Target, a DUF6292 domain-containing protein from Amycolatopsis (possibly one domain of it): MSILIDFGRDTEFSFERRLRDYVGVVARAVGVGLESCTLDTGTPAAAYIALDWRLSRFPEHDLALVWDEVHGWAAAIEDAGGPAVLTYLGGDVLPEARAVVRFLAAVRAGDLDAGTLEAPVLREAGDHEQLLAMVPAVG

Starting nanobody: EVQLVESGGGLVQAGGSLRLSCAASGSTSSAVGMGWYRQAPGKQRVVVASILVIGVTYYSNSVKGRFTISRDNAKNTVYLQMNSLKPEDTAVYYCWLWDRKGTDYWGQGTQVTVSS

Here is the predicted structure of the unmutated complex.
Amino acid sequence: MSILIDFGRDTEFSFERRLRDYVGVVARAVGVGLESCTLDTGTPAAAYIALDWRLSRFPEHDLALVWDEVHGWAAAIEDAGGPAVLTYLGGDVLPEARAVVRFLAAVRAGDLDAGTLEAPVLREAGDHEQLLAMVPAVG
Amino acid sequence: EVQLVESGGGLVQAGGSLRLSCAASGSTSSAVGMGWYRQAPGKQRVVVASILVIGVTYYSNSVKGRFTISRDNAKNTVYLQMNSLKPEDTAVYYCWLWDRKGTDYWGQGTQVTVSS
């Protein structure tokens, strides 16, 4: 059920709500809620999902999913200077949540070839209406 | 295939220092990280320190501030400088390499014994 604010909202509020809804779908699919998420609706837009678990190979660094509108999703470990990316998913900048789930499962198993070390450039930052049009339709 | 050869272990008095070395050979270009695990008698093998190719280091709480991991770019060699050694650091120390396909490679181990 959509939360409420109906009509008459400006486009910046609508973008924030829609990005949050998408990030929330991904967060639930990977087992956490919006309380674990941070969004930045600037340019470039970005999101961060804190995860509750760690790689066995790096047991004192929490794992996170990071996203931005240029590079898409990536798996990262938290470090003193911010998240350090291990691997980028690639493909669509706004993939279906199930693709992120499969990617994260591979990363958790230690398979970083599920993505790439180099950050892909999937689009130019800006034009957030075009970006929202890329959000997957849920059947 | 990757082969790992450790050296530098031995017997040292408490408060002393040792430097472990691990040379990696073979298909090392896909390495994600290298590091050291240790196994004390009757205990499970546990991570001590590691270093990722992307530059992030990790130290277990029991060695933080006393041990330093470093890597020689030219020689595919990782080092563990162990200072202020304690009897509880006594263990077999294993070099470890993790590659992007999720494969873990292990050395044969080198004994470190810290006498009180």
């Amino acid at each position: 059920m959509s939360i409420l604010i109906d009509f008459g909202r400006d486009t910046e509020f609508s973008f924030e709500r829609r990005l949050r809804d998408y990030v929330g779908v991904v967060a639930r699919a990977v087992g956490v809620g919006l309380e674990s998420c941070t969004l930045d609706t600037g340019t470039p837009a970005a999101a961060y999902i804190a995860l509750d678990w760690r790689l066995s190979r790096f047991p004192e660094h929490d794992l996170a999913l990071v996203w931005d509108e240029v590079h898409g999703w990536a798996a990262a470990i938290e470090d003193a200077g911010g998240p350090a990316v291990l691997t980028y998913l690639g493909g669509d900048v706004l993939p279906e949540a199930r693709a992120v789930v499969r990617f994260l499962a591979a990363v958790r198993a230690g398979d970083l070839d599920a993505g790439t070390l180099e950050a892909p450039v999937l689009r130019e930052a800006g034009d957030h209406e075009q970006l929202l049009a890329m959000v997957p339709a849920v059947g | 295939e990757v082969q790992l050869v450790e050296s530098g272990g031995g017997l040292v008095q408490a408060g002393g220092s040792l430097r472990l070395s691990c040379a990696a050979s073979g298909s090392t270009s896909s390495a994600v990280g290298m590091g050291w695990y240790r196994q004390a008698p009757g205990k499970q093998r546990v991570v001590v320190a590691s270093i990722l190719v992307i530059g992030v280091t990790y130290y277990s709480n029991s060695v933080k501030g006393r041990f330093t991991i470093s890597r020689d770019n030219a020689k595919n060699t990782v080092y563990l400088q162990m200072n202020s050694l304690k009897p509880e650091d006594t263990a077999v120390y294993y070099c470890w390499l993790w590659d992007r396909k999720g494969t873990d490679y292990w050395g044969q181990g080198t004994q470190v014994t810290v006498s009180s």

Residues are numbered sequentially along each chain, not by an antibody scheme. Every structure and every effect on binding was a computational prediction, and none was measured.

The nanobody met a site made of loops and strands. Its CDR2 lay against target Phe58, Pro59 and Glu60 in a loop, and against nearby Ile77, Asp79 and Ala84. Its CDR3 engaged target Arg57, Thr87 and the stretch from Gly110 to Gly115, with salt bridges to Arg57 and Asp113. From CDR1, binder Val32 touched target Leu112. Both chains had a residue 58 at the interface, and the two were in contact.

## Variant 1: Tyr58Arg

Tyr58Arg, in the binder's CDR2, was predicted to bind far worse than the starting design. The tyrosine had rested against target Phe58, Pro59 and Glu60, whereas the arginine variant could not be placed reliably on the target. Although arginine could in principle pair with Glu60, a flexible, charged chain was probably a poor substitute for a ring lying against phenylalanine and proline. The starting design was kept.

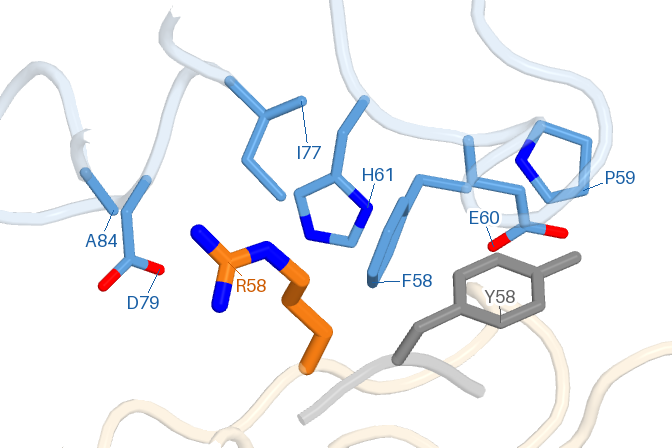
Binder Tyr58Arg, with the old side chain in gray, the new one in orange, and target residues including Phe58, Pro59 and Glu60 in blue. Here and below, any dashes link polar atoms that lie close in one sampled model; the discussion ignores those that don't recur across predictions.

## Variant 2: Tyr58Phe

Tyr58Phe was predicted to stabilize the complex greatly, and gave the best design so far. Without its hydroxyl, the ring still touched target Phe58 but exchanged Pro59 and Glu60 for His61, Ile77 and Asp79. Binder Leu52 reached target Leu86, binder Val56 moved from target Asp79 to Ala84, and binder Asn61 gained a backbone hydrogen bond with target Glu60. Burying a hydroxyl is costly, so its removal may have let the ring settle into a more hydrophobic spot.

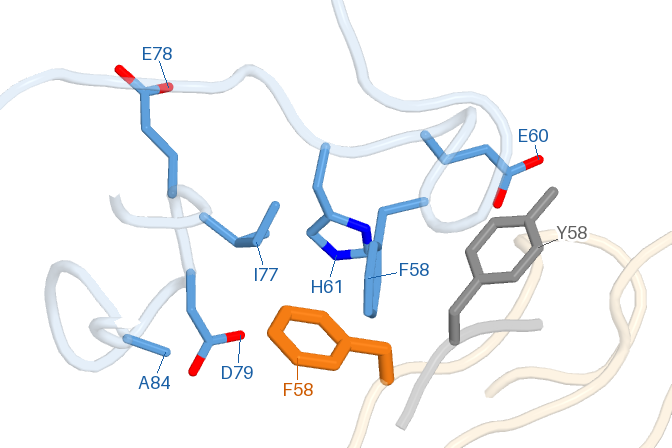
Binder Tyr58Phe beside target Phe58, His61, Ile77 and Asp79.

## Variant 3: Val32Pro

With Val32Pro in CDR1, the nanobody was predicted to bind about as well as the best design so far, and the replacement was not kept. Proline, also compact and nonpolar, leaned on target Leu112 as valine had. Binder Trp98 gained packing and a hydrogen bond with target Gly110, while binder Asn61 and Arg100 lost their packing against target Glu60 and Leu117, respectively. These shifts may have offset each other.

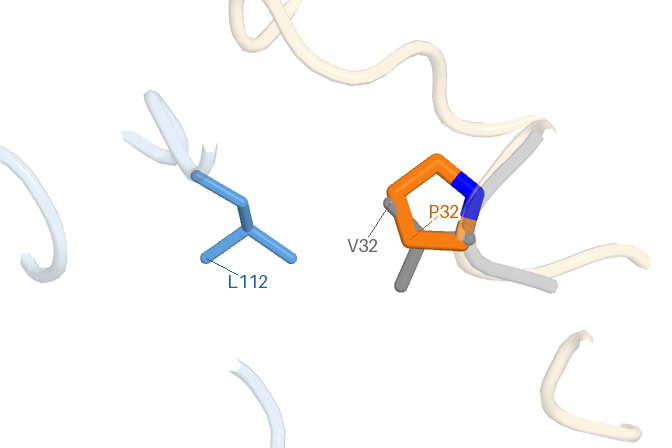
Binder Val32Pro next to target Leu112.

## Variant 4: Phe58Trp/Asp104Glu

The pair Phe58Trp/Asp104Glu was predicted to destabilize the complex severely and was dropped. Binder Phe58 had fitted among target Phe58, His61, Ile77 and Asp79, and Asp104 in CDR3 had formed a salt bridge with target Arg57. Each replacement preserved the chemical class but added size, which may have spoiled a close fit. No dependable binding arrangement emerged, and this variant alone could not separate the two effects.

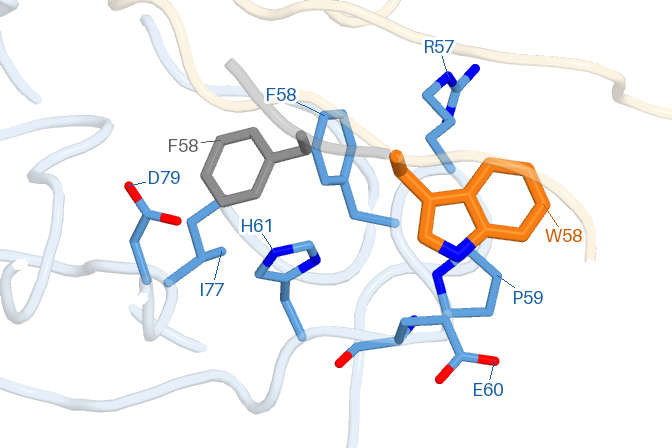
Binder Phe58Trp among target residues including Phe58, His61 and Ile77.

## Variant 5: Asp104Trp

Asp104Trp was predicted to bind much worse than the best design so far, which stayed unchanged. It put a bulky, neutral ring in place of the carboxylate that had paired with target Arg57. Lost charge pairing and crowding were both plausible causes, but the nanobody's position became too uncertain to tell them apart.

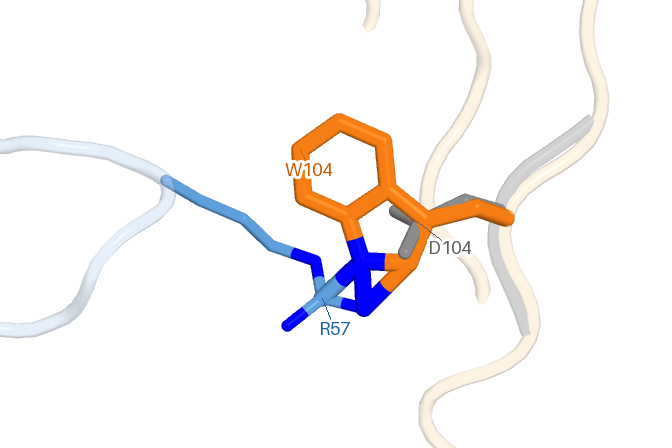
Binder Asp104Trp with target Arg57.

## Variant 6: Phe58Trp

On its own, Phe58Trp was predicted to destabilize the complex strongly, and it was discarded. Again there was no trustworthy placement on the target. The space between target Phe58, His61 and Ile77 may have been too tight for an indole. This replacement was enough to produce a large loss like that of variant 4, leaving the effect of Asp104Glu unknown.

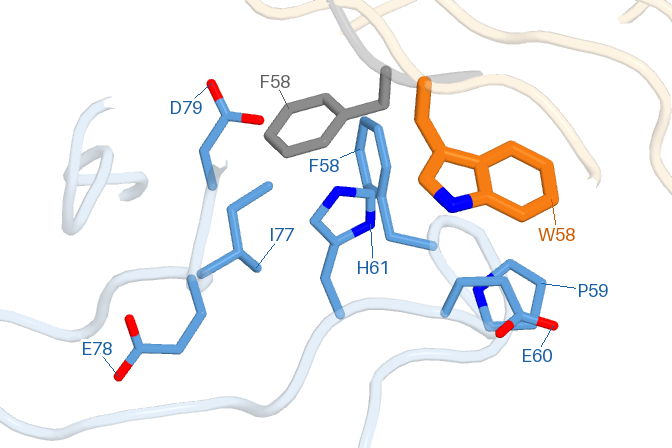
Binder Phe58Trp near target Phe58, His61, Ile77 and Asp79.

## Variant 7: Trp96Glu/Arg100Tyr

The CDR3 variant Trp96Glu/Arg100Tyr was predicted to bind far worse and was set aside. Binder Trp96 had lain against target Arg57. Binder Arg100 had made a salt bridge with target Asp113, packed against Leu112 and Leu117, and hydrogen-bonded to Thr87 and the backbone of Leu112, Asp113 and Gly115.

Tyrosine lacks arginine's charge and multiple donors, and glutamate lacks tryptophan's broad face. Either loss could have mattered, and the modelled complex was too uncertain to reveal new contacts.

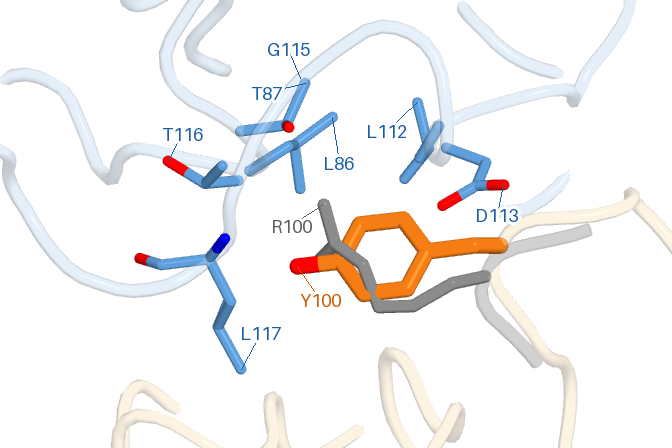
Binder Arg100Tyr amid target Thr87, Leu112, Asp113, Gly115 and Leu117.

## Variant 8: Val32Arg

Val32Arg was predicted to destabilize the complex markedly, so valine stayed. The arginine still touched target Leu112, but CDR3 suffered: binder Trp98 lost target Leu86, and binder Arg100 lost hydrogen bonds to target Thr87 and the Leu112 backbone. A long, positive side chain here may have crowded or repelled Arg100, which shared the same target leucine.

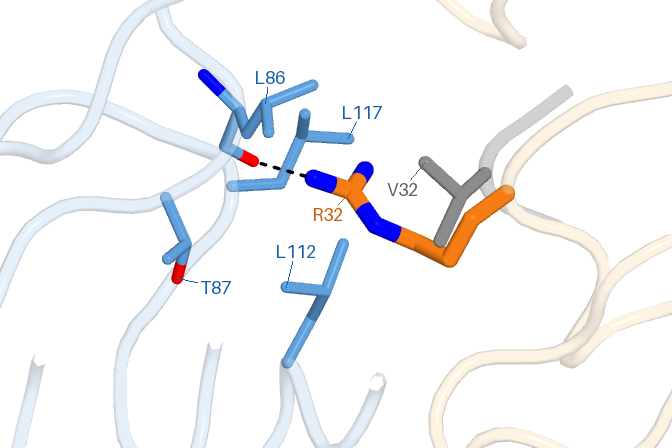
Binder Val32Arg with target Leu86, Thr87, Leu112 and Leu117.

## Variant 9: Gly102Trp

With Gly102Trp in CDR3, the nanobody was predicted to bind much worse, and the replacement was rejected. The glycine had used its backbone to hydrogen-bond with target Arg57 and Gly110, while the tryptophan variant found no convincing position. Glycine permits tight turns and a close backbone approach, and a large side chain probably interfered with one or both.

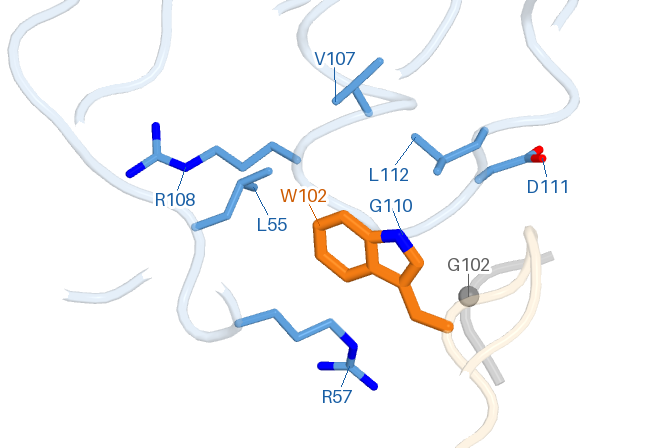
Binder Gly102Trp near target residues including Arg57, Gly110 and Leu112.

## Variant 10: Val56Lys/Trp98Gln

Val56Lys/Trp98Gln, spanning CDR2 and CDR3, was predicted to destabilize the complex greatly and was not carried forward. Binder Val56 had touched target Ala84, and binder Trp98 had spread across target Arg57, Phe58, Leu86 and Leu112. Flexible polar chains would probably cover these largely nonpolar surfaces poorly. The new arrangement could not be modelled with confidence, and neither replacement could be blamed individually.

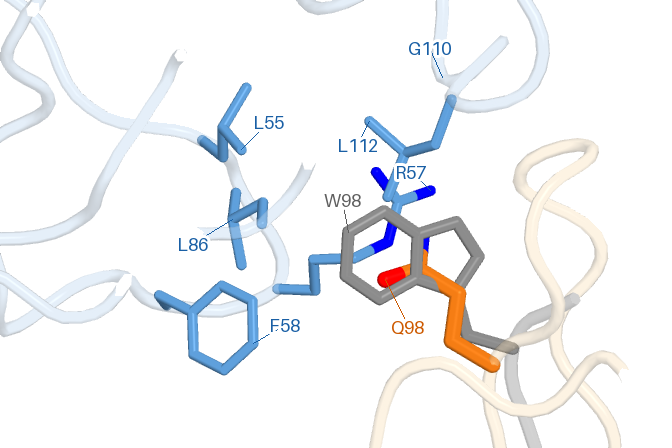
Binder Trp98Gln facing target Arg57, Phe58, Leu86 and Leu112.

## Variant 11: Val32Ala

Val32Ala was predicted to bind better, and it joined Tyr58Phe in the best design so far. Alanine only grazed target Leu112, where valine had packed. However, binder Trp98 gained packing against target Gly110 and a hydrogen bond to its backbone, while binder Arg100 traded a hydrogen bond to the backbone of target Gly115 for one to that of Leu86.

A smaller residue may have given CDR3 room to settle, consistent with the neutral result for proline and the large loss for arginine. Proline had brought the same Gly110 contacts, so those alone did not explain the gain.

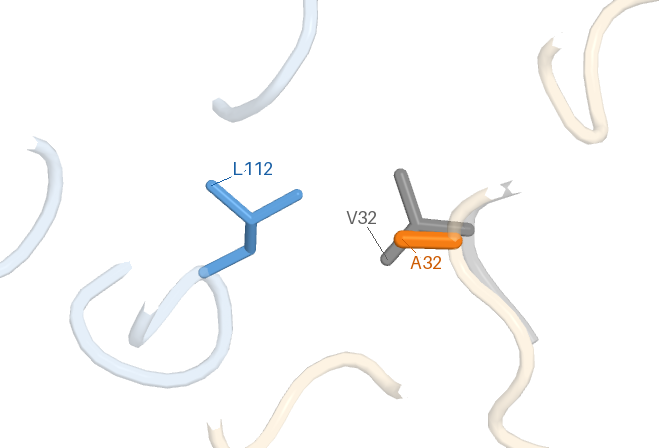
Binder Val32Ala next to target Leu112.

## Variant 12: Leu52Met/Thr57Val

The CDR2 pair Leu52Met/Thr57Val was predicted to bind far worse than the new best design, and both replacements were dropped. Binder Leu52 had touched target Phe58 and Leu86, but methionine kept only Leu86. Binder residue 57 hardly reached target Asp79 in either form.

Despite some new contacts from binder Ile54 and Arg100, binder Val53 lost target Leu117, and binder Trp98 lost target Leu86 and its hydrogen bond to Gly110. Branched leucine may have supported this cluster better, though an effect of Thr57Val on the loop could not be excluded.

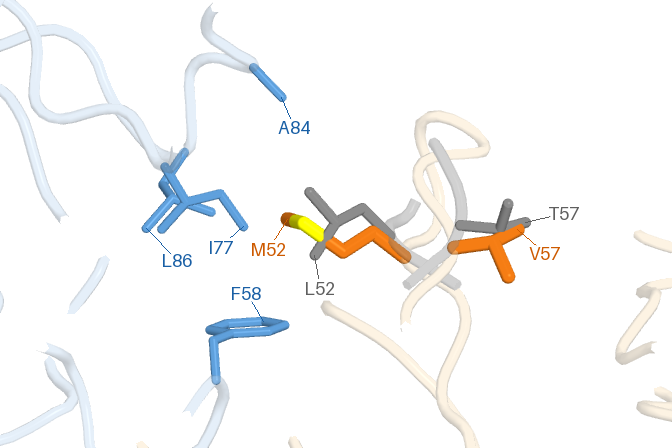
Binder Leu52Met/Thr57Val with target Phe58, Ile77, Ala84 and Leu86.

## Variant 13: Phe58Lys

Phe58Lys was predicted to destabilize the complex severely, and phenylalanine was retained. Without the ring that had sat against target Phe58, His61, Ile77 and Asp79, the nanobody had no well-defined position. As with arginine earlier, nearby acidic residues apparently could not compensate for placing a charge on a partly hydrophobic patch.

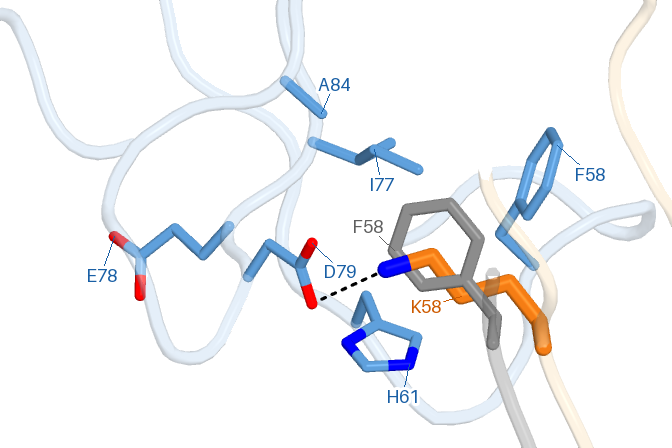
Binder Phe58Lys beside target Phe58, His61, Ile77 and Asp79.

## Variant 14: Phe58Tyr

Phe58Tyr, restoring the starting residue, was predicted to bind far worse and was not kept. The ring held on to target Phe58 and His61, but left Ile77 and Asp79 for Pro59 and Glu60, forming a hydrogen bond with the latter. Binder Leu52 and Trp98 both lost target Leu86, and binder Val53 lost target Leu117. Mirroring variant 2, this suggested that the hydroxyl's hydrogen bond was worth less than the packing it displaced.

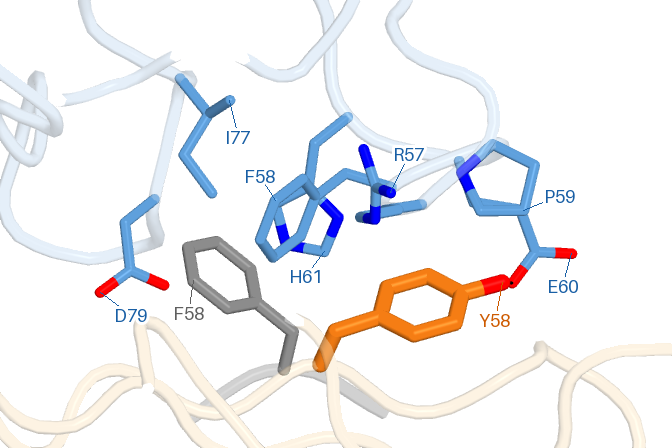
Binder Phe58Tyr among target Phe58, Pro59, Glu60, His61 and Ile77.

## Variant 15: Ala31Met/Gly33Ala

In CDR1, Ala31Met/Gly33Ala was predicted to stabilize the complex, and both replacements were carried forward. Neither position made lasting contact with the target before or after. Binder Arg100 regained its hydrogen bond to the backbone of target Gly115, while binder Lys101 lost its salt bridge with target Asp113. The contacts did not explain the improvement. An effect on loop shape was possible, from either replacement or both.

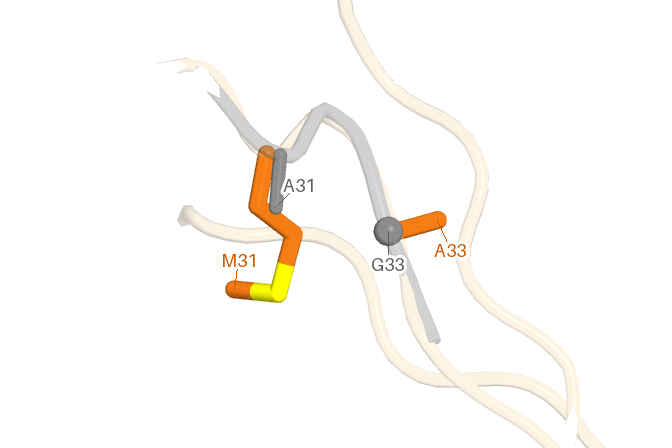
Binder Ala31Met/Gly33Ala, with no target residue near enough to be drawn.

## The resulting design

The best design overall carried Ala31Met/Val32Ala/Gly33Ala/Tyr58Phe. It was predicted to bind far better than the starting nanobody, and its interface was modelled with confidence.

Final sequence: EVQLVESGGGLVQAGGSLRLSCAASGSTSSMAAMGWYRQAPGKQRVVVASILVIGVTFYSNSVKGRFTISRDNAKNTVYLQMNSLKPEDTAVYYCWLWDRKGTDYWGQGTQVTVSS

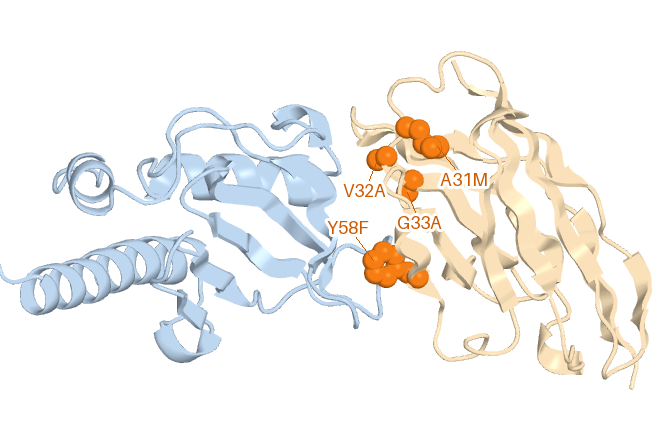
The whole final complex, with the target in pale blue, the binder in pale orange and the side chains that differ from the start as orange spheres.

## What this target wants from a binder

In CDR2, the predictions favored phenylalanine at binder position 58, against target Phe58, His61, Ile77 and Asp79. Tyrosine, tryptophan and positive side chains all fared far worse. Nonpolar binder Leu52, Val53 and Val56 extended the contact over target Leu86, Leu117 and Ala84, though none was tested alone.

In CDR3, the favored designs kept Trp96 and Asp104 against target Arg57, Trp98 across target Phe58, Leu86 and Leu112, and Arg100 paired with target Asp113 and the nearby backbone. This pointed to broad aromatic faces and complementary charges, although binder positions 96, 98 and 100 were changed only in double variants. In CDR1, the predictions preferred a small alanine at 32, flanked by the Met31 and Ala33 pair.

The predictions argued against tryptophan in place of binder Gly102 or Asp104, a long charged residue at 32, and trading hydrophobic packing for a polar contact at 58.